The target is a coil containing protein from Clostridia.

Target sequence: MSRNEIEQKIRDLKTRLSCQESDIGDWKVAKCMEYSTLGLEAPYDFQELHEKRQAVRNEIDALEAELKIAPISEEEIA

Starting nanobody, numbered sequentially along the chain: QVQLQESGGGLVQPGGSLRLSCAASGTVSSFDSMGWYRQAPGKERELVASIYSVGRTDYAESVEGRFTISRDNVKNTLYLQMNSLKPEDTAMYYCRDKIEGSWGQGTQVTVSS

Co-folded model of the target and the binder:
Amino acid sequence: MSRNEIEQKIRDLKTRLSCQESDIGDWKVAKCMEYSTLGLEAPYDFQELHEKRQAVRNEIDALEAELKIAPISEEEIA
Amino acid sequence: QVQLQESGGGLVQPGGSLRLSCAASGTVSSFDSMGWYRQAPGKERELVASIYSVGRTDYAESVEGRFTISRDNVKNTLYLQMNSLKPEDTAMYYCRDKIEGSWGQGTQVTVSS
Repeated sequence: MSRNEIEQKIRDLKTRLSCQESDIGDWKVAKCMEYSTLGLEAPYDFQELHEKRQAVRNEIDALEAELKIAPISEEEIA
Repeated sequence: QVQLQESGGGLVQPGGSLRLSCAASGTVSSFDSMGWYRQAPGKERELVASIYSVGRTDYAESVEGRFTISRDNVKNTLYLQMNSLKPEDTAMYYCRDKIEGSWGQGTQVTVSS
């Protein structure tokens, strides 16, 4: 993957965590927290939601680590 | 949806080797964050090995140096090469698409003399 492709993938994954239309988005976390605070049964499997979101964060971490060791592009040299 | 099917399990003597396969089918497998998990009787399912979109890999300490995760993006297949198998490796082995949350049905690995 090129540096630009890695950067775009990082942006897309971050959006998957924050987007209101995402099946693992921040909105689901907020709803689970609201229900938990009221002592209600969670409307989604909160453990599974956490695991999927953590997998996304781990993928972002791997991509960011790759940016640190990726060769400098010809555009940056020229 | 991603559908996952494991194969390659079996009975093997201590010190033996097995290669597990996980065939992926369906509409959206990117193989970005894939992993192998195992569950021994009476224990919780544990992560054994992970592979990321950029090819980086991580292993549980108990299998590092003995197991190798890999993938073939053309065949949409995830592999686990298991060498120097020990009785402690006896478990049901599952592949997982970690972001989609999909699990395979599992393949049994039994290491016994």

All structures and outcomes here are computed, so each change in binding is a prediction rather than a measurement.

## Mutant 1: V54F

The binder's V54, in CDR2, rests against target A62 and E66. What happens when it becomes phenylalanine?

Result: The mutant is a better predicted binder and becomes the incumbent. F54 reaches target M1, I6 and L63 while keeping E66, so the ring probably covers a hydrophobic patch that valine cannot reach. Elsewhere, binder Y52 leaves target A62 and gains a hydrogen bond to N58, and binder R96 gains a salt bridge to target E48.

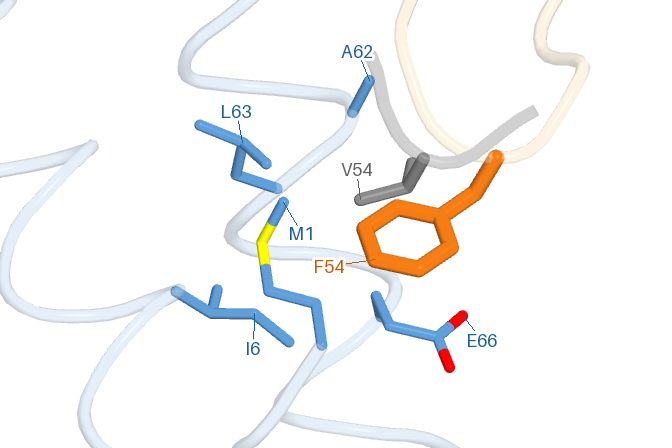
V54F beside target M1, I6, A62, L63 and E66, with the old side chain gray, the new one orange and target residues blue. Only one of the repeated predictions is pictured each time, with dashes for its possible hydrogen bonds; the text counts only contacts that most of the models share.

## Mutant 2: K98I

In CDR3, the binder's K98 lies against target A55. How does isoleucine fare there?

Result: The modelled interaction gets stronger, and K98I is carried forward. I98 touches the same alanine, whose methyl group may prefer a compact, nonpolar neighbor. The contacts alone do not explain the gain: binder S33 loses its hydrogen bond to target E59, and binder R96 now sits near the like-charged target K52.

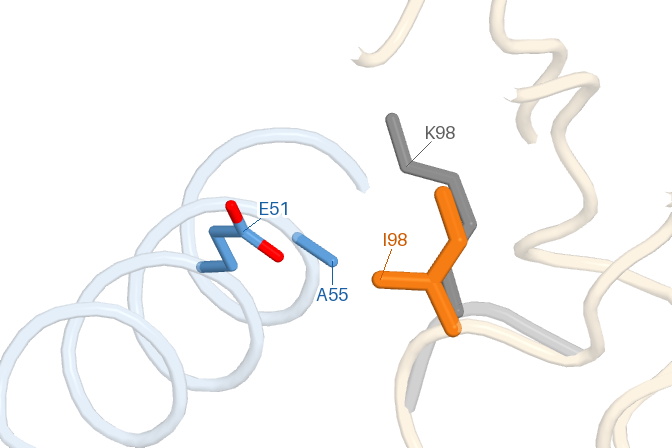
K98I with target E51 and A55.

## Mutant 3: R56K

The binder's R56, in CDR2, contacts target N58 and A62 and forms a salt bridge with D61. What does lysine do in its place?

Result: Predicted binding is about the same, so the incumbent stays. K56 keeps only the A62 contact, which suggests that the salt bridge contributes little.

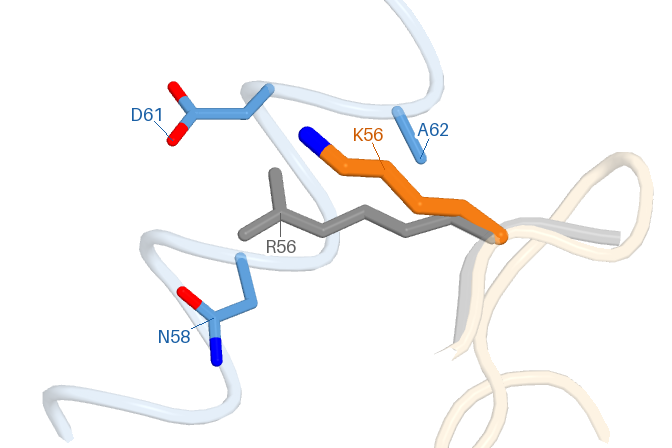
R56K with target N58, D61 and A62.

## Mutant 4: I99Y

The binder's I99, in CDR3, sits against target A55 and V56. What follows from a change to tyrosine?

Result: This is a much poorer predicted binder. Y99 keeps V56, leaves A55, and both touches and hydrogen-bonds to target R16. Binder E100 loses its salt bridge to that arginine. The ring may be too bulky for the site.

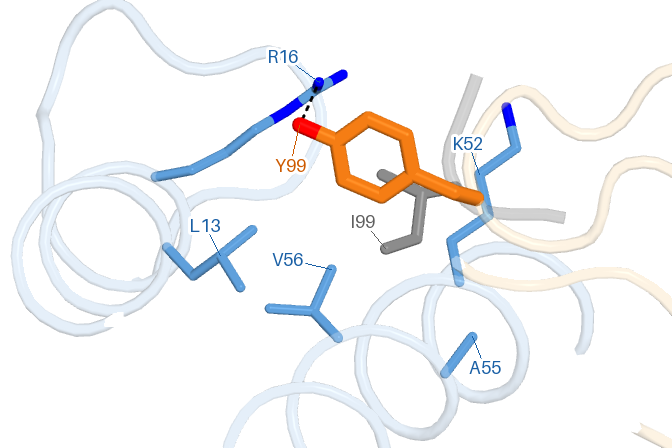
I99Y with target L13, R16, K52, A55 and V56.

## Mutant 5: R56K/G101Y

Binder R56 contacts target N58, D61 and A62, while G101 in CDR3 only grazes target K52. How do lysine and tyrosine fare together?

Result: The modelled interaction gets far weaker. K56 again keeps only A62, Y101 lies against target E48 and K52, and binder Y52 and I99 both lose target A55. Since R56K alone changed little, G101Y is the likely cause, perhaps because its ring pushes the binder away from the helix.

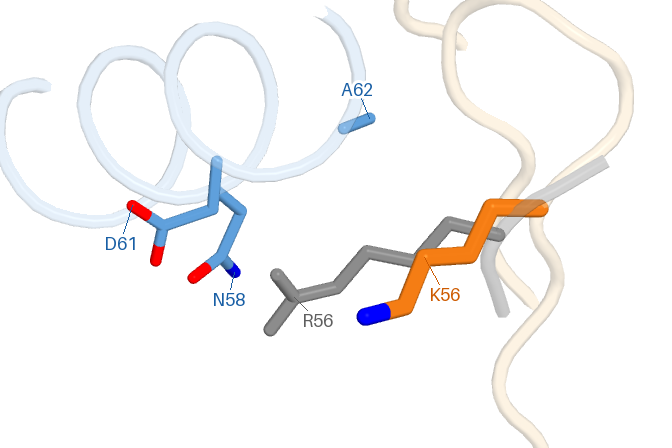
R56K with target N58, D61 and A62.

## Mutant 6: I98Y

The binder's I98 touches target A55. What is the effect of tyrosine here?

Result: The mutant is a far poorer predicted binder, and no reliable binding arrangement emerges. Crowding by the ring is plausible, but there are no dependable contacts to confirm it.

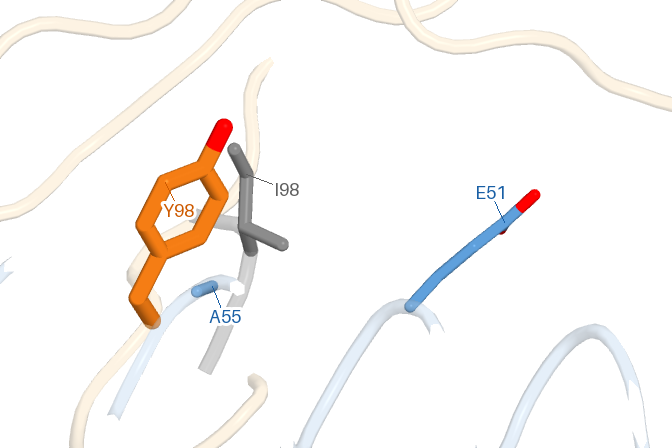
I98Y with target E51 and A55.

## Mutant 7: Y52I/R96F

Binder Y52, in CDR2, lies along target A55, N58 and E59 and hydrogen-bonds to N58. Binder R96, in CDR3, pairs with target E48 and E51, close to K52. What if they become isoleucine and phenylalanine?

Result: The modelled interaction weakens greatly, and the binder's placement is uncertain. Neither new side chain can make the polar bonds of the old one, a possible cause, but their effects cannot be separated.

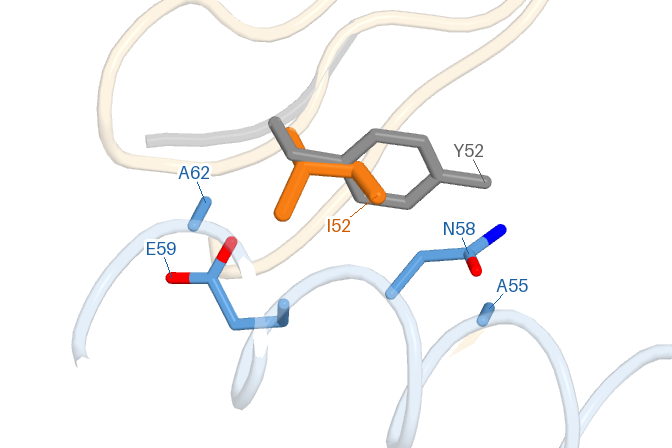
Y52I, with the mutant laid onto the earlier design's pose, beside target A55, N58, E59 and A62.

## Mutant 8: S33A/I99T

Binder S33, in CDR1, lightly touches target A55 and E59, and binder I99 contacts A55 and V56. How do alanine and threonine compare?

Result: The pair makes a poorer predicted binder. A33 only brushes A55, and T99 trades its nonpolar contacts for a backbone hydrogen bond to target R16. Binder F31 now touches target M1 and K9, while binder D32 loses its salt bridge to K9 and moves away from E59. Lost hydrophobic packing may be responsible, though neither mutation is tested alone.

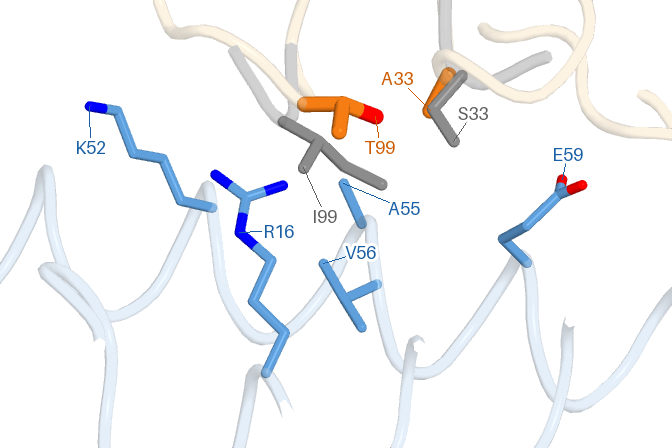
I99T and S33A with target R16, K52, A55, V56 and E59.

## Mutant 9: F31L/I98L

Binder F31, in CDR1, has no consistent target contact, and binder I98 rests on target A55. What does leucine at both positions do?

Result: The mutant is a better predicted binder, and both mutations join the incumbent. L31 also lacks a steady contact, L98 just grazes target K52 and A55, and binder S33 regains its hydrogen bond to target E59. A subtle shift of the loops may help, but neither mutation can be credited alone.

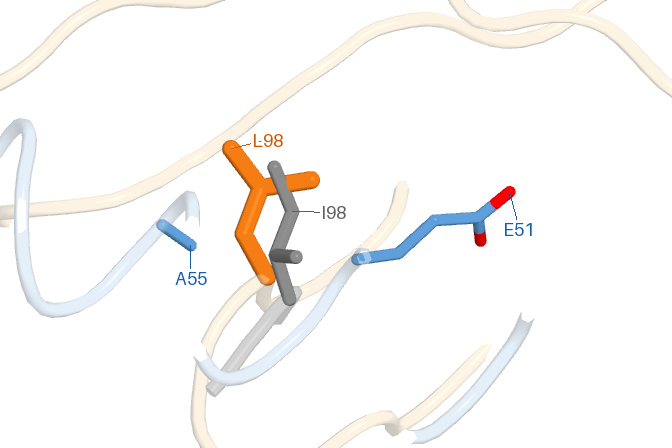
I98L with target E51 and A55.

## Mutant 10: D58A/L98I

Binder D58, in CDR2, skims target N58, and binder L98 skims target K52 and A55. What comes of changing them to alanine and isoleucine?

Result: The modelled interaction is essentially unchanged, and the incumbent stands. Binder A58 has no steady contact, while I98 settles against target A55. Unless the effects cancel, the aspartate matters little and position 98 accepts either leucine or isoleucine.

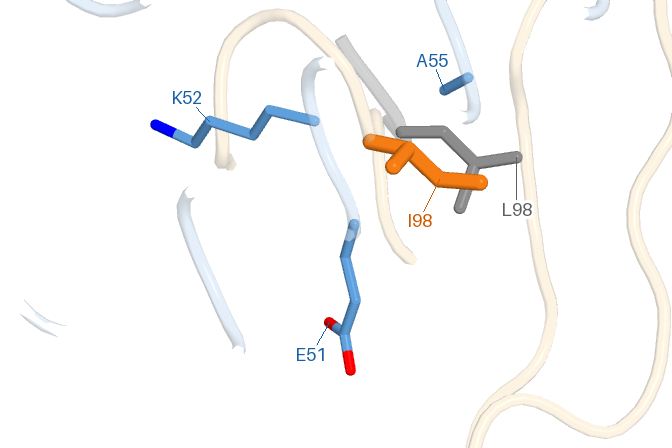
L98I with target E51, K52 and A55.

## Mutant 11: I99F

Binder I99 still contacts target A55 and V56. How does phenylalanine perform?

Result: The modelled interaction gets much weaker. F99 keeps both contacts, adds target L13 and E59, and makes a backbone hydrogen bond to R16, so lost contacts are not the explanation. Together with I99Y, this suggests that an aromatic ring fits poorly here, however much it touches.

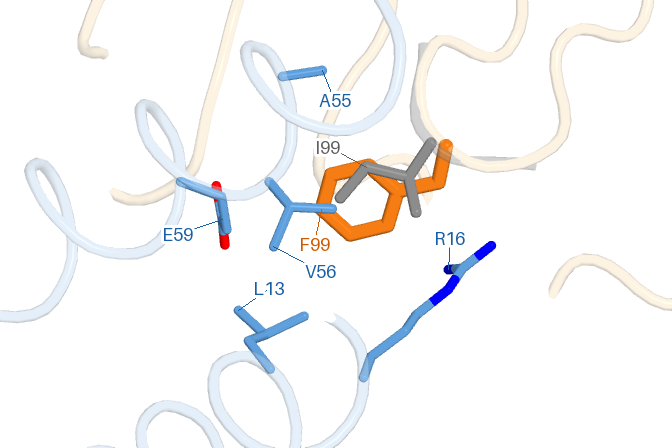
I99F with target L13, R16, A55, V56 and E59.

## Mutant 12: F54H

Binder F54 lies against target M1, I6, L63 and E66. What changes with histidine?

Result: Histidine gives a far poorer predicted binder. H54 retains only E66, probably because its smaller, polar ring is a poor match for the hydrophobic patch.

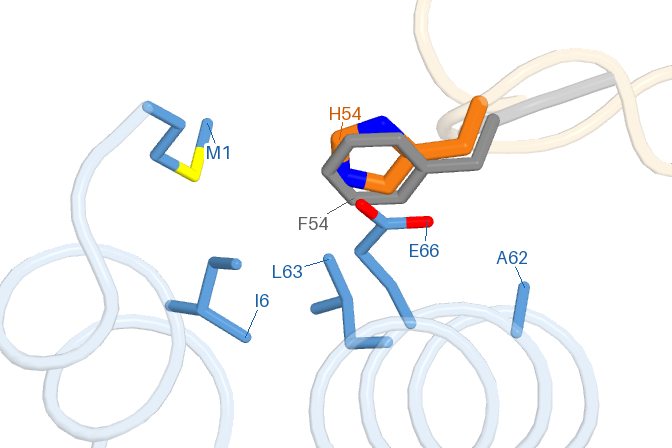
F54H with target M1, I6, A62, L63 and E66.

## Mutant 13: S53I

Binder S53, in CDR2, hydrogen-bonds to target E59 through both backbone and side chain, and touches L63. What does isoleucine do here?

Result: The modelled interaction becomes far weaker. I53 contacts target M1, K9, E59 and L63, but the hydrogen bonds vanish and binder Y52 loses E59. Nonpolar bulk apparently cannot replace a small hydrogen-bond donor beside this glutamate.

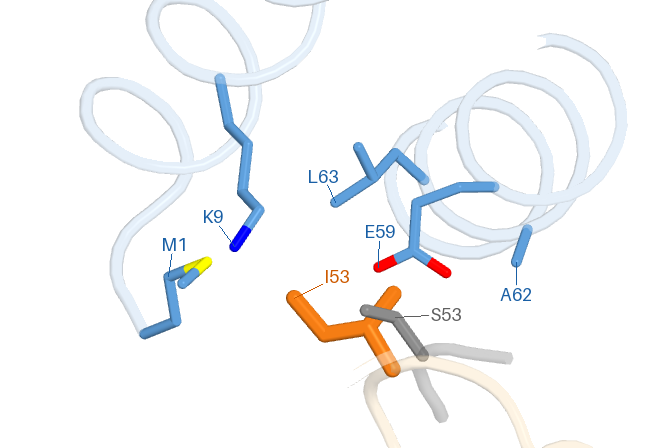
S53I with target M1, K9, E59, A62 and L63.

## Mutant 14: S53R

Starting again from binder S53, bonded to target E59 and touching L63, how does arginine fare?

Result: It yields a much poorer predicted binder, with no dependable bound structure. Arginine could in principle pair with E59 but, like isoleucine, may be too large for the space.

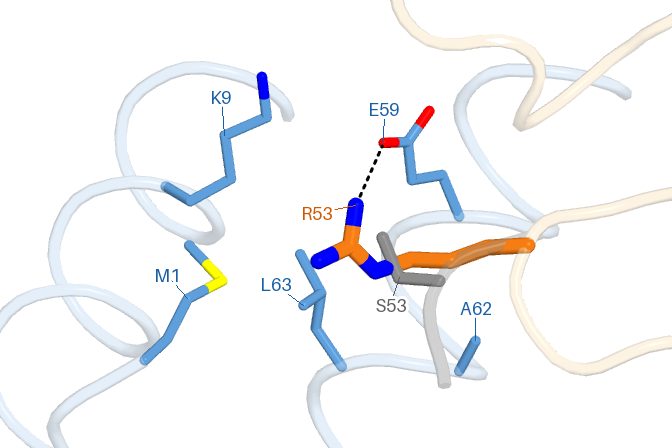
S53R with target M1, K9, E59, A62 and L63.

## Mutant 15: S30G

Binder S30, in CDR1, makes no lasting target contact. What happens with glycine?

Result: Predicted binding holds about level, and the incumbent is kept. G30 makes no lasting contact either, so the position probably lies outside the interface.

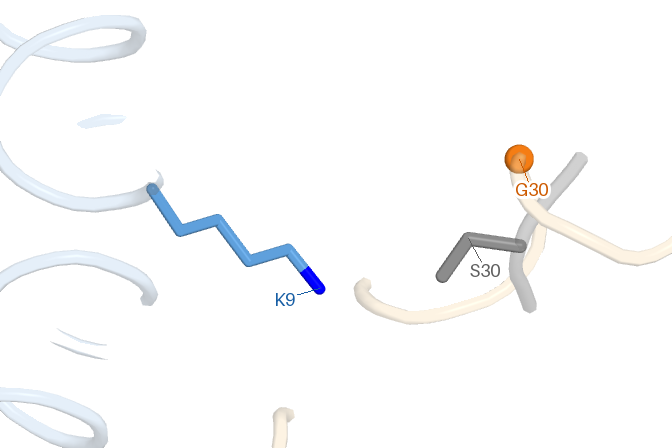
S30G with target K9.

## Mutant 16: F54T

Binder F54 covers target M1, I6, L63 and E66. What is the effect of threonine?

Result: The mutant is a poorer predicted binder. T54 touches target A62 and L63 but misses M1, I6 and E66, and binder D32 moves away from the like-charged target E59. Like valine, threonine seems too short to cover the patch.

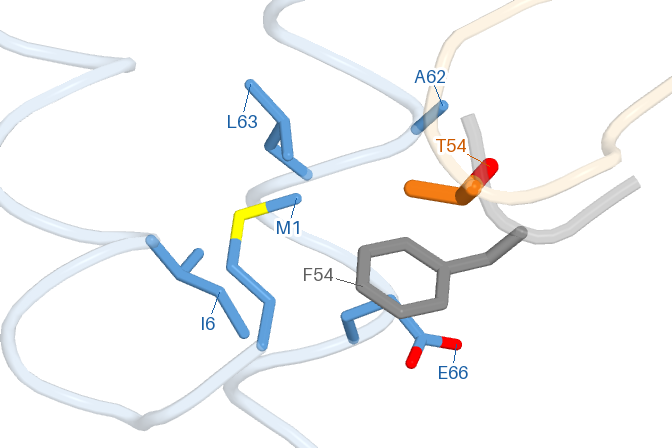
F54T with target M1, I6, A62, L63 and E66.

## What the predictions favor

The best design is mutant 9, which carries F31L/V54F/K98L relative to the start. It is a far better predicted binder than the starting nanobody, and its modelled interface is moderately confident.

Final sequence: QVQLQESGGGLVQPGGSLRLSCAASGTVSSLDSMGWYRQAPGKERELVASIYSFGRTDYAESVEGRFTISRDNVKNTLYLQMNSLKPEDTAMYYCRDLIEGSWGQGTQVTVSS

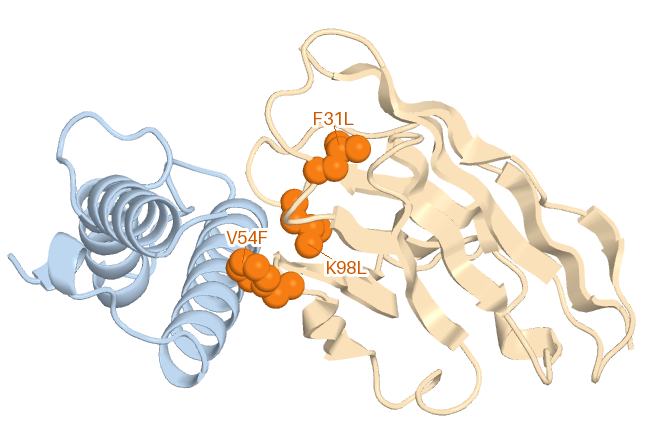
The whole final complex, with the target pale blue, the binder pale orange and side chains that differ from the start as orange spheres.

The predictions favor a large hydrophobic ring at binder position 54, covering target M1, I6 and L63. Beside it, they favor a small hydrogen-bond donor, serine 53, facing target E59, which binder S33 also bonds. In CDR3 they favor branched aliphatic side chains: isoleucine at 99 against target A55 and V56, and leucine or isoleucine at 98.

Binder Y52 and R96 are worth keeping for their bonds to target N58 and to E48 and E51, although they were only replaced together. Binder D32 and E100 pair with target K9 and R16, but were never mutated. Binder positions 30, 56 and 58 appear tolerant of the changes tried.

The predictions disfavor short or polar side chains at binder position 54, bulk at 53, and aromatic rings at 98, 99 and probably 101, even where a larger side chain touches more of the target.